# An antibody Fv against a Psychrobacter carbon-nitrogen hydrolase

The starting design is an antibody Fv modelled against a nitrilase-related carbon-nitrogen hydrolase from an unclassified Psychrobacter.

Target, possibly a single domain: MNDQANKPHLITAAIQMNSQQDIEKNLAAIKAAISDASHQGAHLVVLPENCCSMGEQFATAERFDALSATIANYASTYGVYVLAGSLPCPYRPDGVIVPDGRLRQVSQLFAPDGTRVHAMTKFTYSRRR

Starting design: VH: EVQLVESGGGLVQPGGSLRLSCAASGFTVSNYHIHWVRQAPGKGLEWVGLIRDFLGLTIYDPKFQDRATISADNSKNTAYLQMNSLRAEDTAVYYCARGSATELSYWGQGTLVTVSS VL: DIQMTQSPSSLSASVGDRVTITCRASRDVDYDLNWYQQKPGKAPKVLIYYTDRLQEGVPSRFSGSGSGTDYTLTISSLQPEDFATYYCLQSYEKPNTFGQGTKVEIK

Co-folded model of the target and the binder:
Amino acid sequence: MNDQANKPHLITAAIQMNSQQDIEKNLAAIKAAISDASHQGAHLVVLPENCCSMGEQFATAERFDALSATIANYASTYGVYVLAGSLPCPYRPDGVIVPDGRLRQVSQLFAPDGTRVHAMTKFTYSRRR
Amino acid sequence: EVQLVESGGGLVQPGGSLRLSCAASGFTVSNYHIHWVRQAPGKGLEWVGLIRDFLGLTIYDPKFQDRATISADNSKNTAYLQMNSLRAEDTAVYYCARGSATELSYWGQGTLVTVSS
Amino acid sequence: DIQMTQSPSSLSASVGDRVTITCRASRDVDYDLNWYQQKPGKAPKVLIYYTDRLQEGVPSRFSGSGSGTDYTLTISSLQPEDFATYYCLQSYEKPNTFGQGTKVEIK
Repeated sequence: MNDQANKPHLITAAIQMNSQQDIEKNLAAIKAAISDASHQGAHLVVLPENCCSMGEQFATAERFDALSATIANYASTYGVYVLAGSLPCPYRPDGVIVPDGRLRQVSQLFAPDGTRVHAMTKFTYSRRR
Repeated sequence: EVQLVESGGGLVQPGGSLRLSCAASGFTVSNYHIHWVRQAPGKGLEWVGLIRDFLGLTIYDPKFQDRATISADNSKNTAYLQMNSLRAEDTAVYYCARGSATELSYWGQGTLVTVSS
Repeated sequence: DIQMTQSPSSLSASVGDRVTITCRASRDVDYDLNWYQQKPGKAPKVLIYYTDRLQEGVPSRFSGSGSGTDYTLTISSLQPEDFATYYCLQSYEKPNTFGQGTKVEIK
């Protein structure tokens, strides 16, 4: 890391990980990676798409609020911005459950105090039965 | 070449105020978490709070929050701890340290604050 | 606040001894546990962060372990420069809180 006195620079860490089906194992890997990036002086940590699971997307979406809260807590613990690349979300942007079980892949930016300061839909897709 | 130097300690009367300085060299102070930690004579370490100025983040131990202010002046590459309403139990060596929000990697030498009538 | 309790408060040991210091948290700190060394008249120095990650420049005789509420610092073969006071720090939840310290003295 290269700093000069009185001249701040944005330090960004992009995390590479091989997300698995086990959500709890992925969260542990995310936490450890954010900790390491924060130790190295990162201001912003960028997580990959589907960072919490490459497994069943609809089951992961059922946990959207809890997973988002966990990542927000990591941002506050380590005092950094965290961009969660994507999570499957069962809500419309207005917060209402999408009819017929559609999902959005949503990117979220969490501030160092744990608040979500931005969210963006990447794409929407339908559930298959 | 990362260095932090605390200054501004000394003798102060109960009820008084003091501003401690943490002058940084070898890095830009606003880019890192700067912590304040104190240690009463013969006692353990006590965390006071932190700032990460570039991110607009300041966090205090609640027991200091109503009388402590942590700030930074980027033009002087210096962080500050302002303490008001000082008491005898605030007598301590005050350290500043650079790190992350979770660990304190580089420490200054400390500055002694003595609160006595 | 999360309270951190270190054991023992002090110990006497000889050069070459294996030394174990423990730190117990009042609540789960989920690996956000660090260890610091402080010599008399000096500022503390970080040894280990995130439970078991060795800070750059710290000798490999220092190691950390633990999970949940129980964490351990181990010095595998004590050296003359290791006589100091050791502190744990939890950083899972603000305010960060230190243990009360463990003094390691010459036997």

Binder residues carry H: (heavy) or L: (light), numbered sequentially along each chain; unprefixed residues are the target's. CDR-H1 and CDR-H2 cover the N6 to L10 segment and the loop around H43, with CDR-H2 reaching Y81 and P112. CDR-H3 and the light chain meet the K31 to H39 helix, along with T77 and Y78.

All structures and binding effects here are predictions, not experimental findings. Each mutant is built on and compared with the baseline, the best design up to that point.

## CDR-H1 and the light-chain edge

Given T to P at position H:28 and K to R at L:94, the model expects improved binding. Proline trades a hydrogen bond to the N6 backbone for a snug fit along N6, K7 and P8. Where lysine only grazed T77, arginine hydrogen-bonds to its backbone, while L:Y92 loses its own bond there. Either mutation could be responsible, and both enter the baseline.

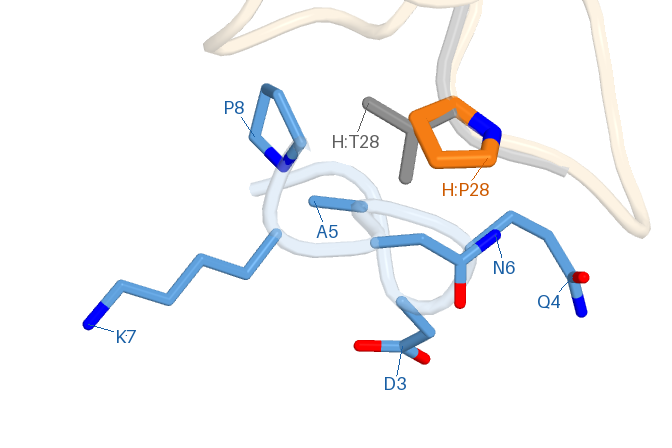
T to P at H:28 beside target N6, K7 and P8, with the old side chain gray, the new one orange and target residues blue. Here and below, any dashes link polar atoms that lie close in one sampled model; some don't hold up in repeat predictions, and the text doesn't count them.

What S to R at H:30, Y to S at L:49 and Y to L at L:50 do to predicted binding is weaken it sharply. The model cannot place this mutant reliably. The serine only brushed P8, but L:Y49 hydrogen-bonded to H39 and L:Y50 lay on A32 and S35, so losing both rings may uncover the helix.

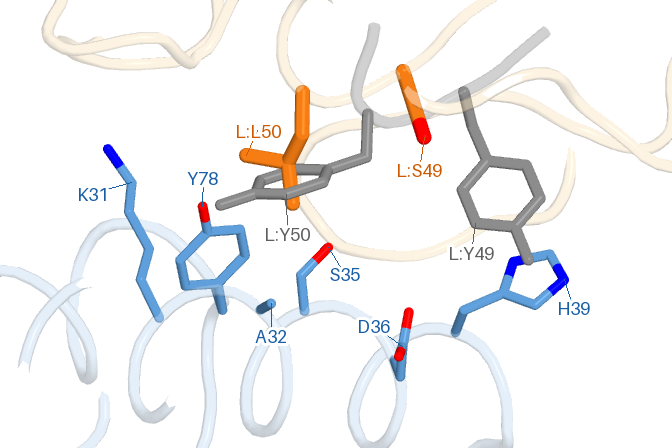
Y to S at L:49 and Y to L at L:50, near target A32, S35 and H39.

The next mutant carries S to D at H:100, Y to S at L:50 and R to G at L:94. The computed outcome is a steep decline, with the binding mode uncertain. Aspartate puts a charge where serine sat against S38, and the other mutations remove the ring over A32 and S35 and the side chain bonding to T77.

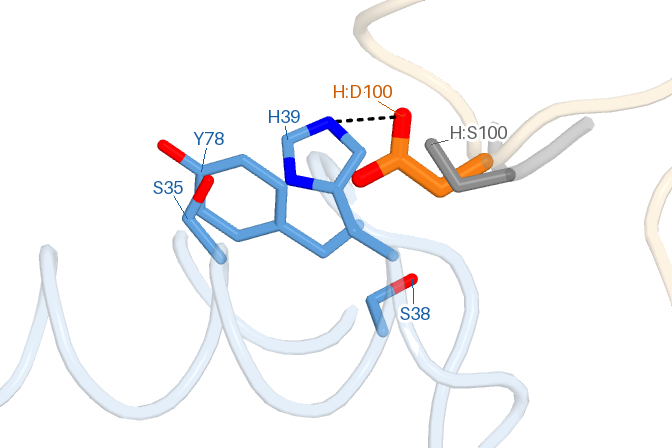
S to D at H:100, near target S35, S38 and H39.

Binding is evaluated for P to D at H:28, Y to R at L:49 and S to N at L:91, which hurt it in the model. Aspartate abandons proline's contacts with N6 to P8, and hydrogen bonds to H43, G79 and A32 disappear elsewhere. Arginine stays against H39, exchanging the hydrogen bond for a salt bridge to D36, apparently too little compensation. L:91 remains marginal to T77.

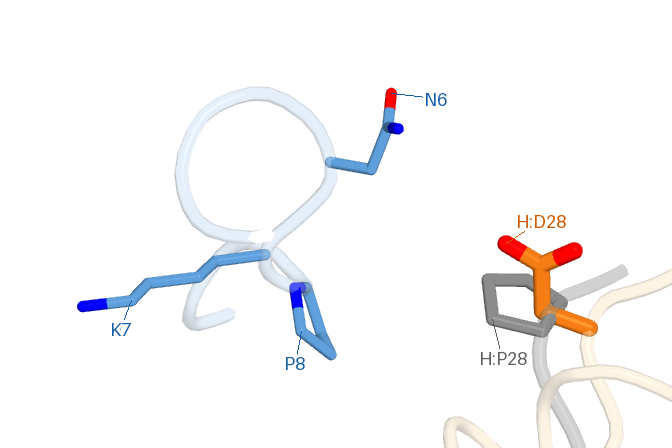
P to D at H:28, beside target N6, K7 and P8.

## CDR-H3 and the aromatic contacts

Given T to W at H:102, R to L at L:53 and R to K at L:94, the model expects greatly diminished binding. No dependable complex emerges. Tryptophan may be too bulky for threonine's place against T77 and Y78. Leucine cannot reproduce arginine's links to D36 and the A32 backbone, and lysine previously made little contact with T77.

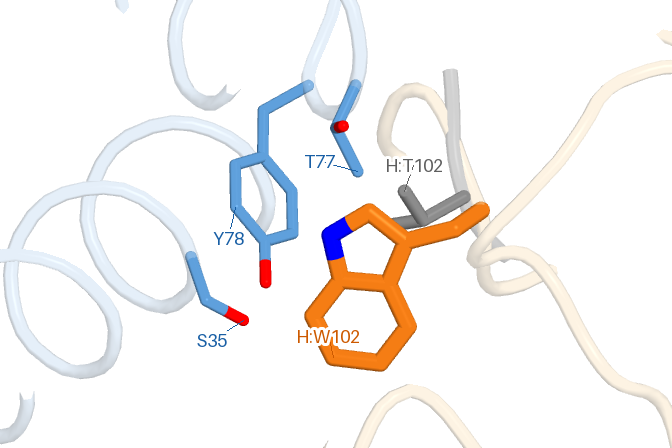
T to W at H:102, beside target T77 and Y78.

What Y to L at H:32 and S to D at L:91 do to modelled binding is weaken it severely. Without a trustworthy structure, the cause is open. Leucine may cover G41 less well than the flat tyrosine, or aspartate may bury a charge near T77, which serine scarcely reached.

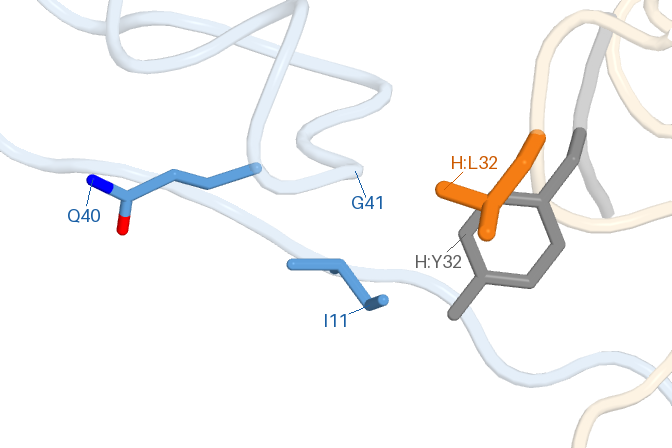
Y to L at H:32, near target Q40 and G41.

The binder next receives F to W at H:54, T to R at H:102 and Y to N at L:50. The predicted outcome is a large decline, leaving the docking unresolved. Phenylalanine nestled among P8, H9, L10 and H43, and threonine against T77 and Y78, so larger residues may crowd both sites. Asparagine also removes the ring over A32 and S35.

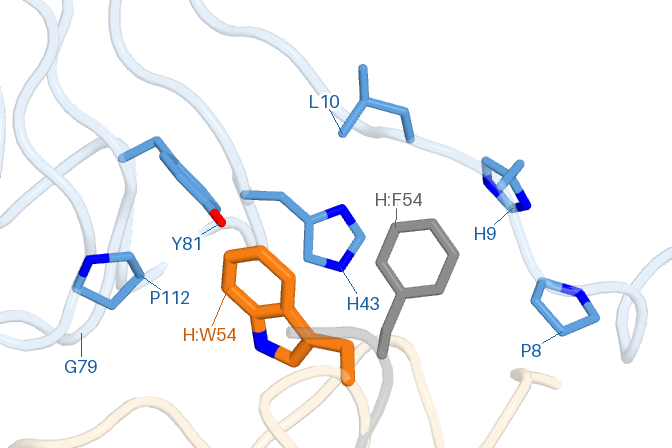
F to W at H:54, among target P8, H9, L10 and H43.

Binding is evaluated for F to P at H:54 and Y to E at L:49, which hurt the prediction badly. The Fv finds no convincing placement. Proline probably cannot fill the space between P8, L10 and H43, while glutamate replaces an aromatic partner of H39 with a negative charge near D36.

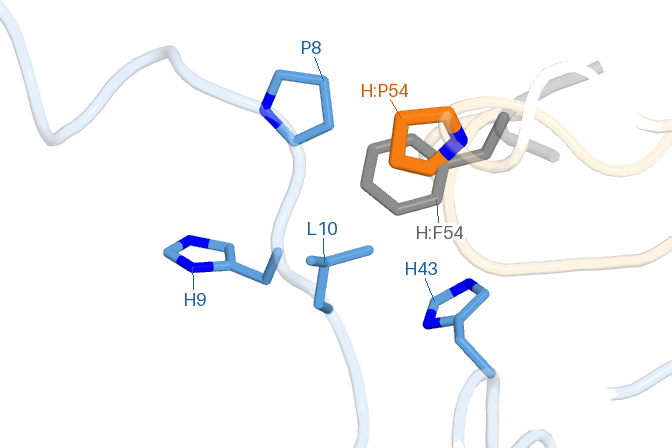
F to P at H:54, among target P8, H9, L10 and H43.

## Around target H39 and K31

Given S to G at H:105 and Y to L at L:49, the model expects diminished binding. Glycine loses serine's faint contact with H39, and leucine barely reaches the histidine that tyrosine lay against and hydrogen-bonded. L:Y92 regains its bond to T77, but contacts with A32, H43 and G79 slip elsewhere. Poorer coverage of H39 is a plausible cause.

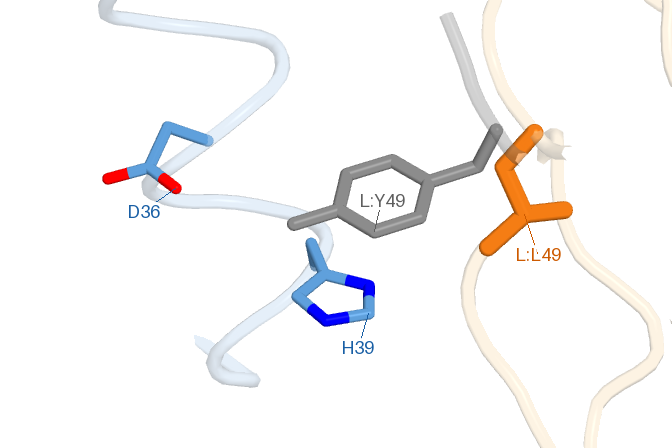
Y to L at L:49, near target D36 and H39.

What P to E at H:28, D to N at L:32 and Y to R at L:49 do to expected binding is weaken it greatly. The complex becomes uncertain. Proline's fit along N6 to P8 and the ring at H39 are both removed. Asparagine might still hydrogen-bond to Y78, but cannot keep aspartate's salt bridge to K31.

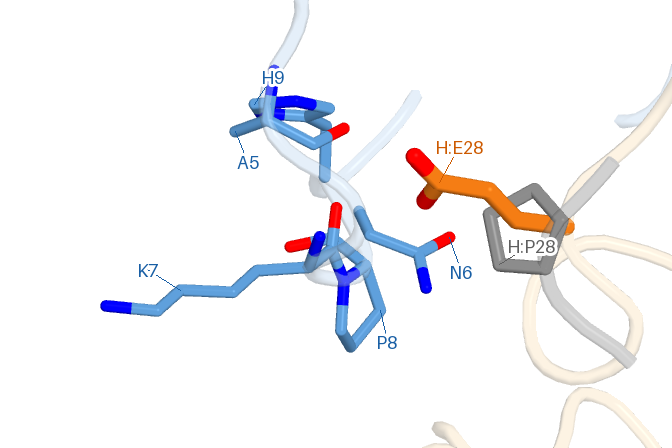
P to E at H:28, beside target N6, K7 and P8.

Another mutant combines S to N at H:100, T to P at H:102 and D to N at L:32. The modelled outcome is a pronounced decline, without a reliable structure. The charge facing K31 again goes, while a larger side chain and a constrained backbone may distort CDR-H3 where it met S38, T77 and Y78.

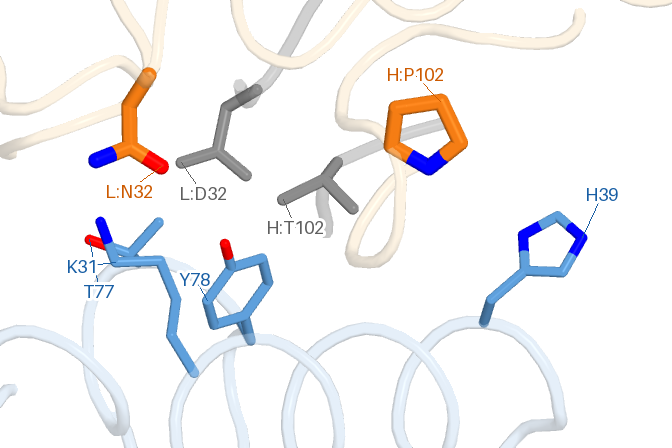
D to N at L:32 and T to P at H:102, near target K31, T77 and Y78.

Binding is evaluated for D to F at L:32 and Y to L at L:92, which are predicted to hurt it heavily. No credible arrangement is found. Phenylalanine can neither pair with K31 nor hydrogen-bond to Y78 as aspartate did. This seems the likelier cause, since L:Y92 only skimmed T77.

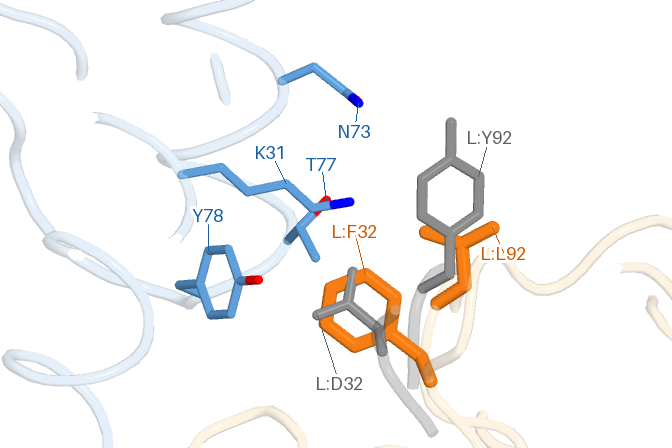
D to F at L:32 and Y to L at L:92, near target K31, T77 and Y78.

Given E to D at H:103, Y to K at L:31 and Y to N at L:92, the model expects improved binding. The shorter acid preserves glutamate's contact and hydrogen bond with H39. L:31 has no lasting target contact before or after, and asparagine lightly touches K31 as well as T77. Hydrogen bonds from L:Y49 to H39 and H:R52 to G79 vanish, so the contacts do not explain the gain. All three mutations join the baseline.

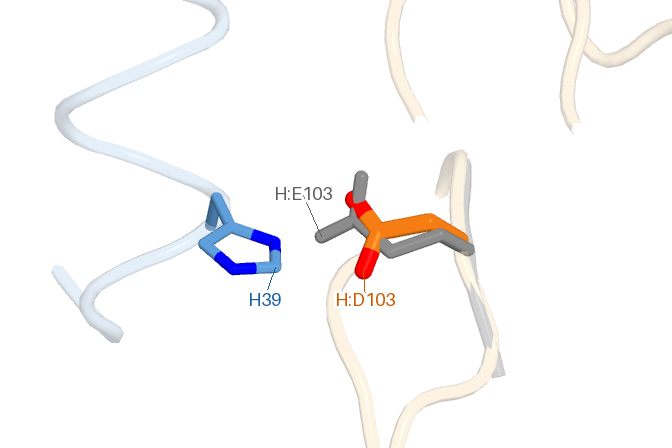
E to D at H:103, beside target H39.

## CDR-H2 and target H43

What R to N at H:52, S to E at H:105 and D to S at L:52 do to predicted binding is strengthen it. Asparagine only grazes H43, surrendering arginine's hydrogen bonds to it and to the G41 and A42 backbone. H:N31 gains a bond to H43, perhaps because room opens there. H:105 stays peripheral to H39, and L:52 stays off the target. Although the L:R53 salt bridge to D36 and some contact with G79 are lost, this mutant becomes the baseline.

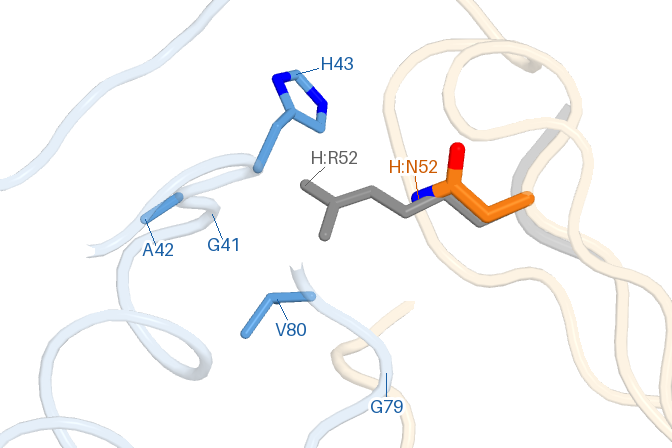
R to N at H:52, near target G41, A42 and H43.

The binder then takes N to V at H:31, F to R at H:54 and A to T at H:101. The computed outcome is a decline. Valine keeps only the backbone bond to H43, losing asparagine's hold on P8, H9 and H43. Arginine bonds to the H9 backbone and still meets L10 and H43, but leaves P8. Threonine adds a backbone-directed bond to alanine's contact with Y78. H:P28 also disengages, suggesting that the new bonds cannot offset a looser grip around P8.

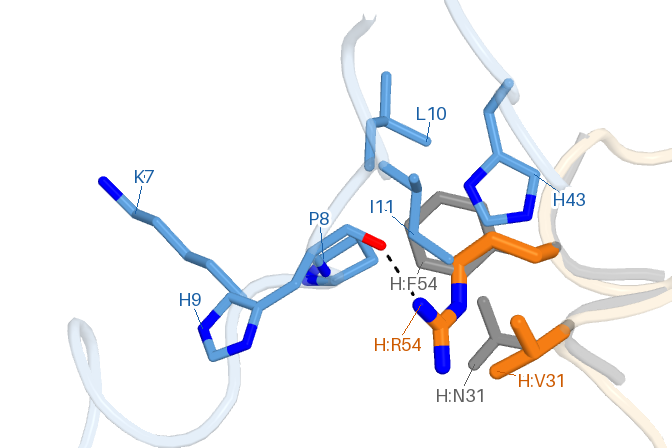
F to R at H:54 and N to V at H:31, near target P8, H9, L10 and H43.

Binding is evaluated for P to V at H:28, L to Y at H:55 and D to S at L:32, which hurt it in the model. Valine retains proline's contacts. Tyrosine keeps leucine's, adding V80 and a bond to the H43 backbone, but H:L57 leaves G79 and P112 and H:N31 loses a bond to H43. Serine still bonds to Y78 but forfeits the K31 salt bridge, which L:D30 takes up. Crowding in CDR-H2 or the loss of aspartate may outweigh the gains, which include a bond from L:Q55 to H39.

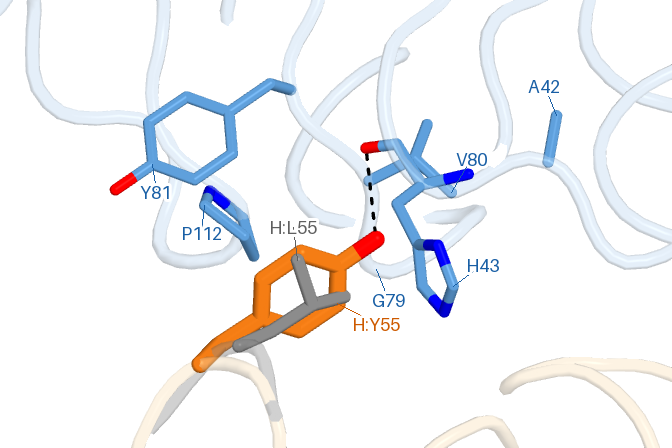
L to Y at H:55, among target H43, V80, Y81 and P112.

## The interface as a whole

The best design is the mutant that introduces H:N52, H:E105 and L:S52, while inheriting H:P28, H:D103, L:K31, L:N92 and L:R94. It is predicted to bind far better than the starting design, with a confidently modelled interface.

Final design: VH: EVQLVESGGGLVQPGGSLRLSCAASGFPVSNYHIHWVRQAPGKGLEWVGLINDFLGLTIYDPKFQDRATISADNSKNTAYLQMNSLRAEDTAVYYCARGSATDLEYWGQGTLVTVSS VL: DIQMTQSPSSLSASVGDRVTITCRASRDVDKDLNWYQQKPGKAPKVLIYYTSRLQEGVPSRFSGSGSGTDYTLTISSLQPEDFATYYCLQSNERPNTFGQGTKVEIK

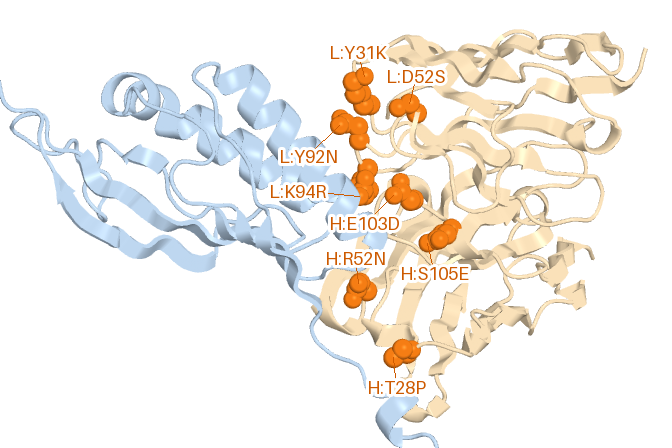
The final complex, with the target pale blue, the binder pale orange and side chains differing from the start as orange spheres.

No mutation is tested alone, so individual preferences are inferences. Around target P8 and H43, the predictions favor a compact nonpolar residue at H:28, hydrogen-bonding asparagine at H:31 and phenylalanine at H:54, with leucines at H:55 and H:57 reaching P112. Arginine at H:52 appears dispensable.

Along the helix, they favor aspartate at L:32 for K31 and Y78, tyrosines at L:49 and L:50 for H39, A32 and S35, and an acid at H:103 for H39. Small residues at H:100 to H:102 suit S38, T77 and Y78, and arginine at L:94 reaches the T77 backbone.

The predictions disfavor mutants that place an acid at H:28, neutralize L:32, enlarge H:102 or replace the aromatics at H:32, H:54, L:49 or L:50. Added hydrogen bonds or salt bridges do not reliably compensate for disturbing these contacts.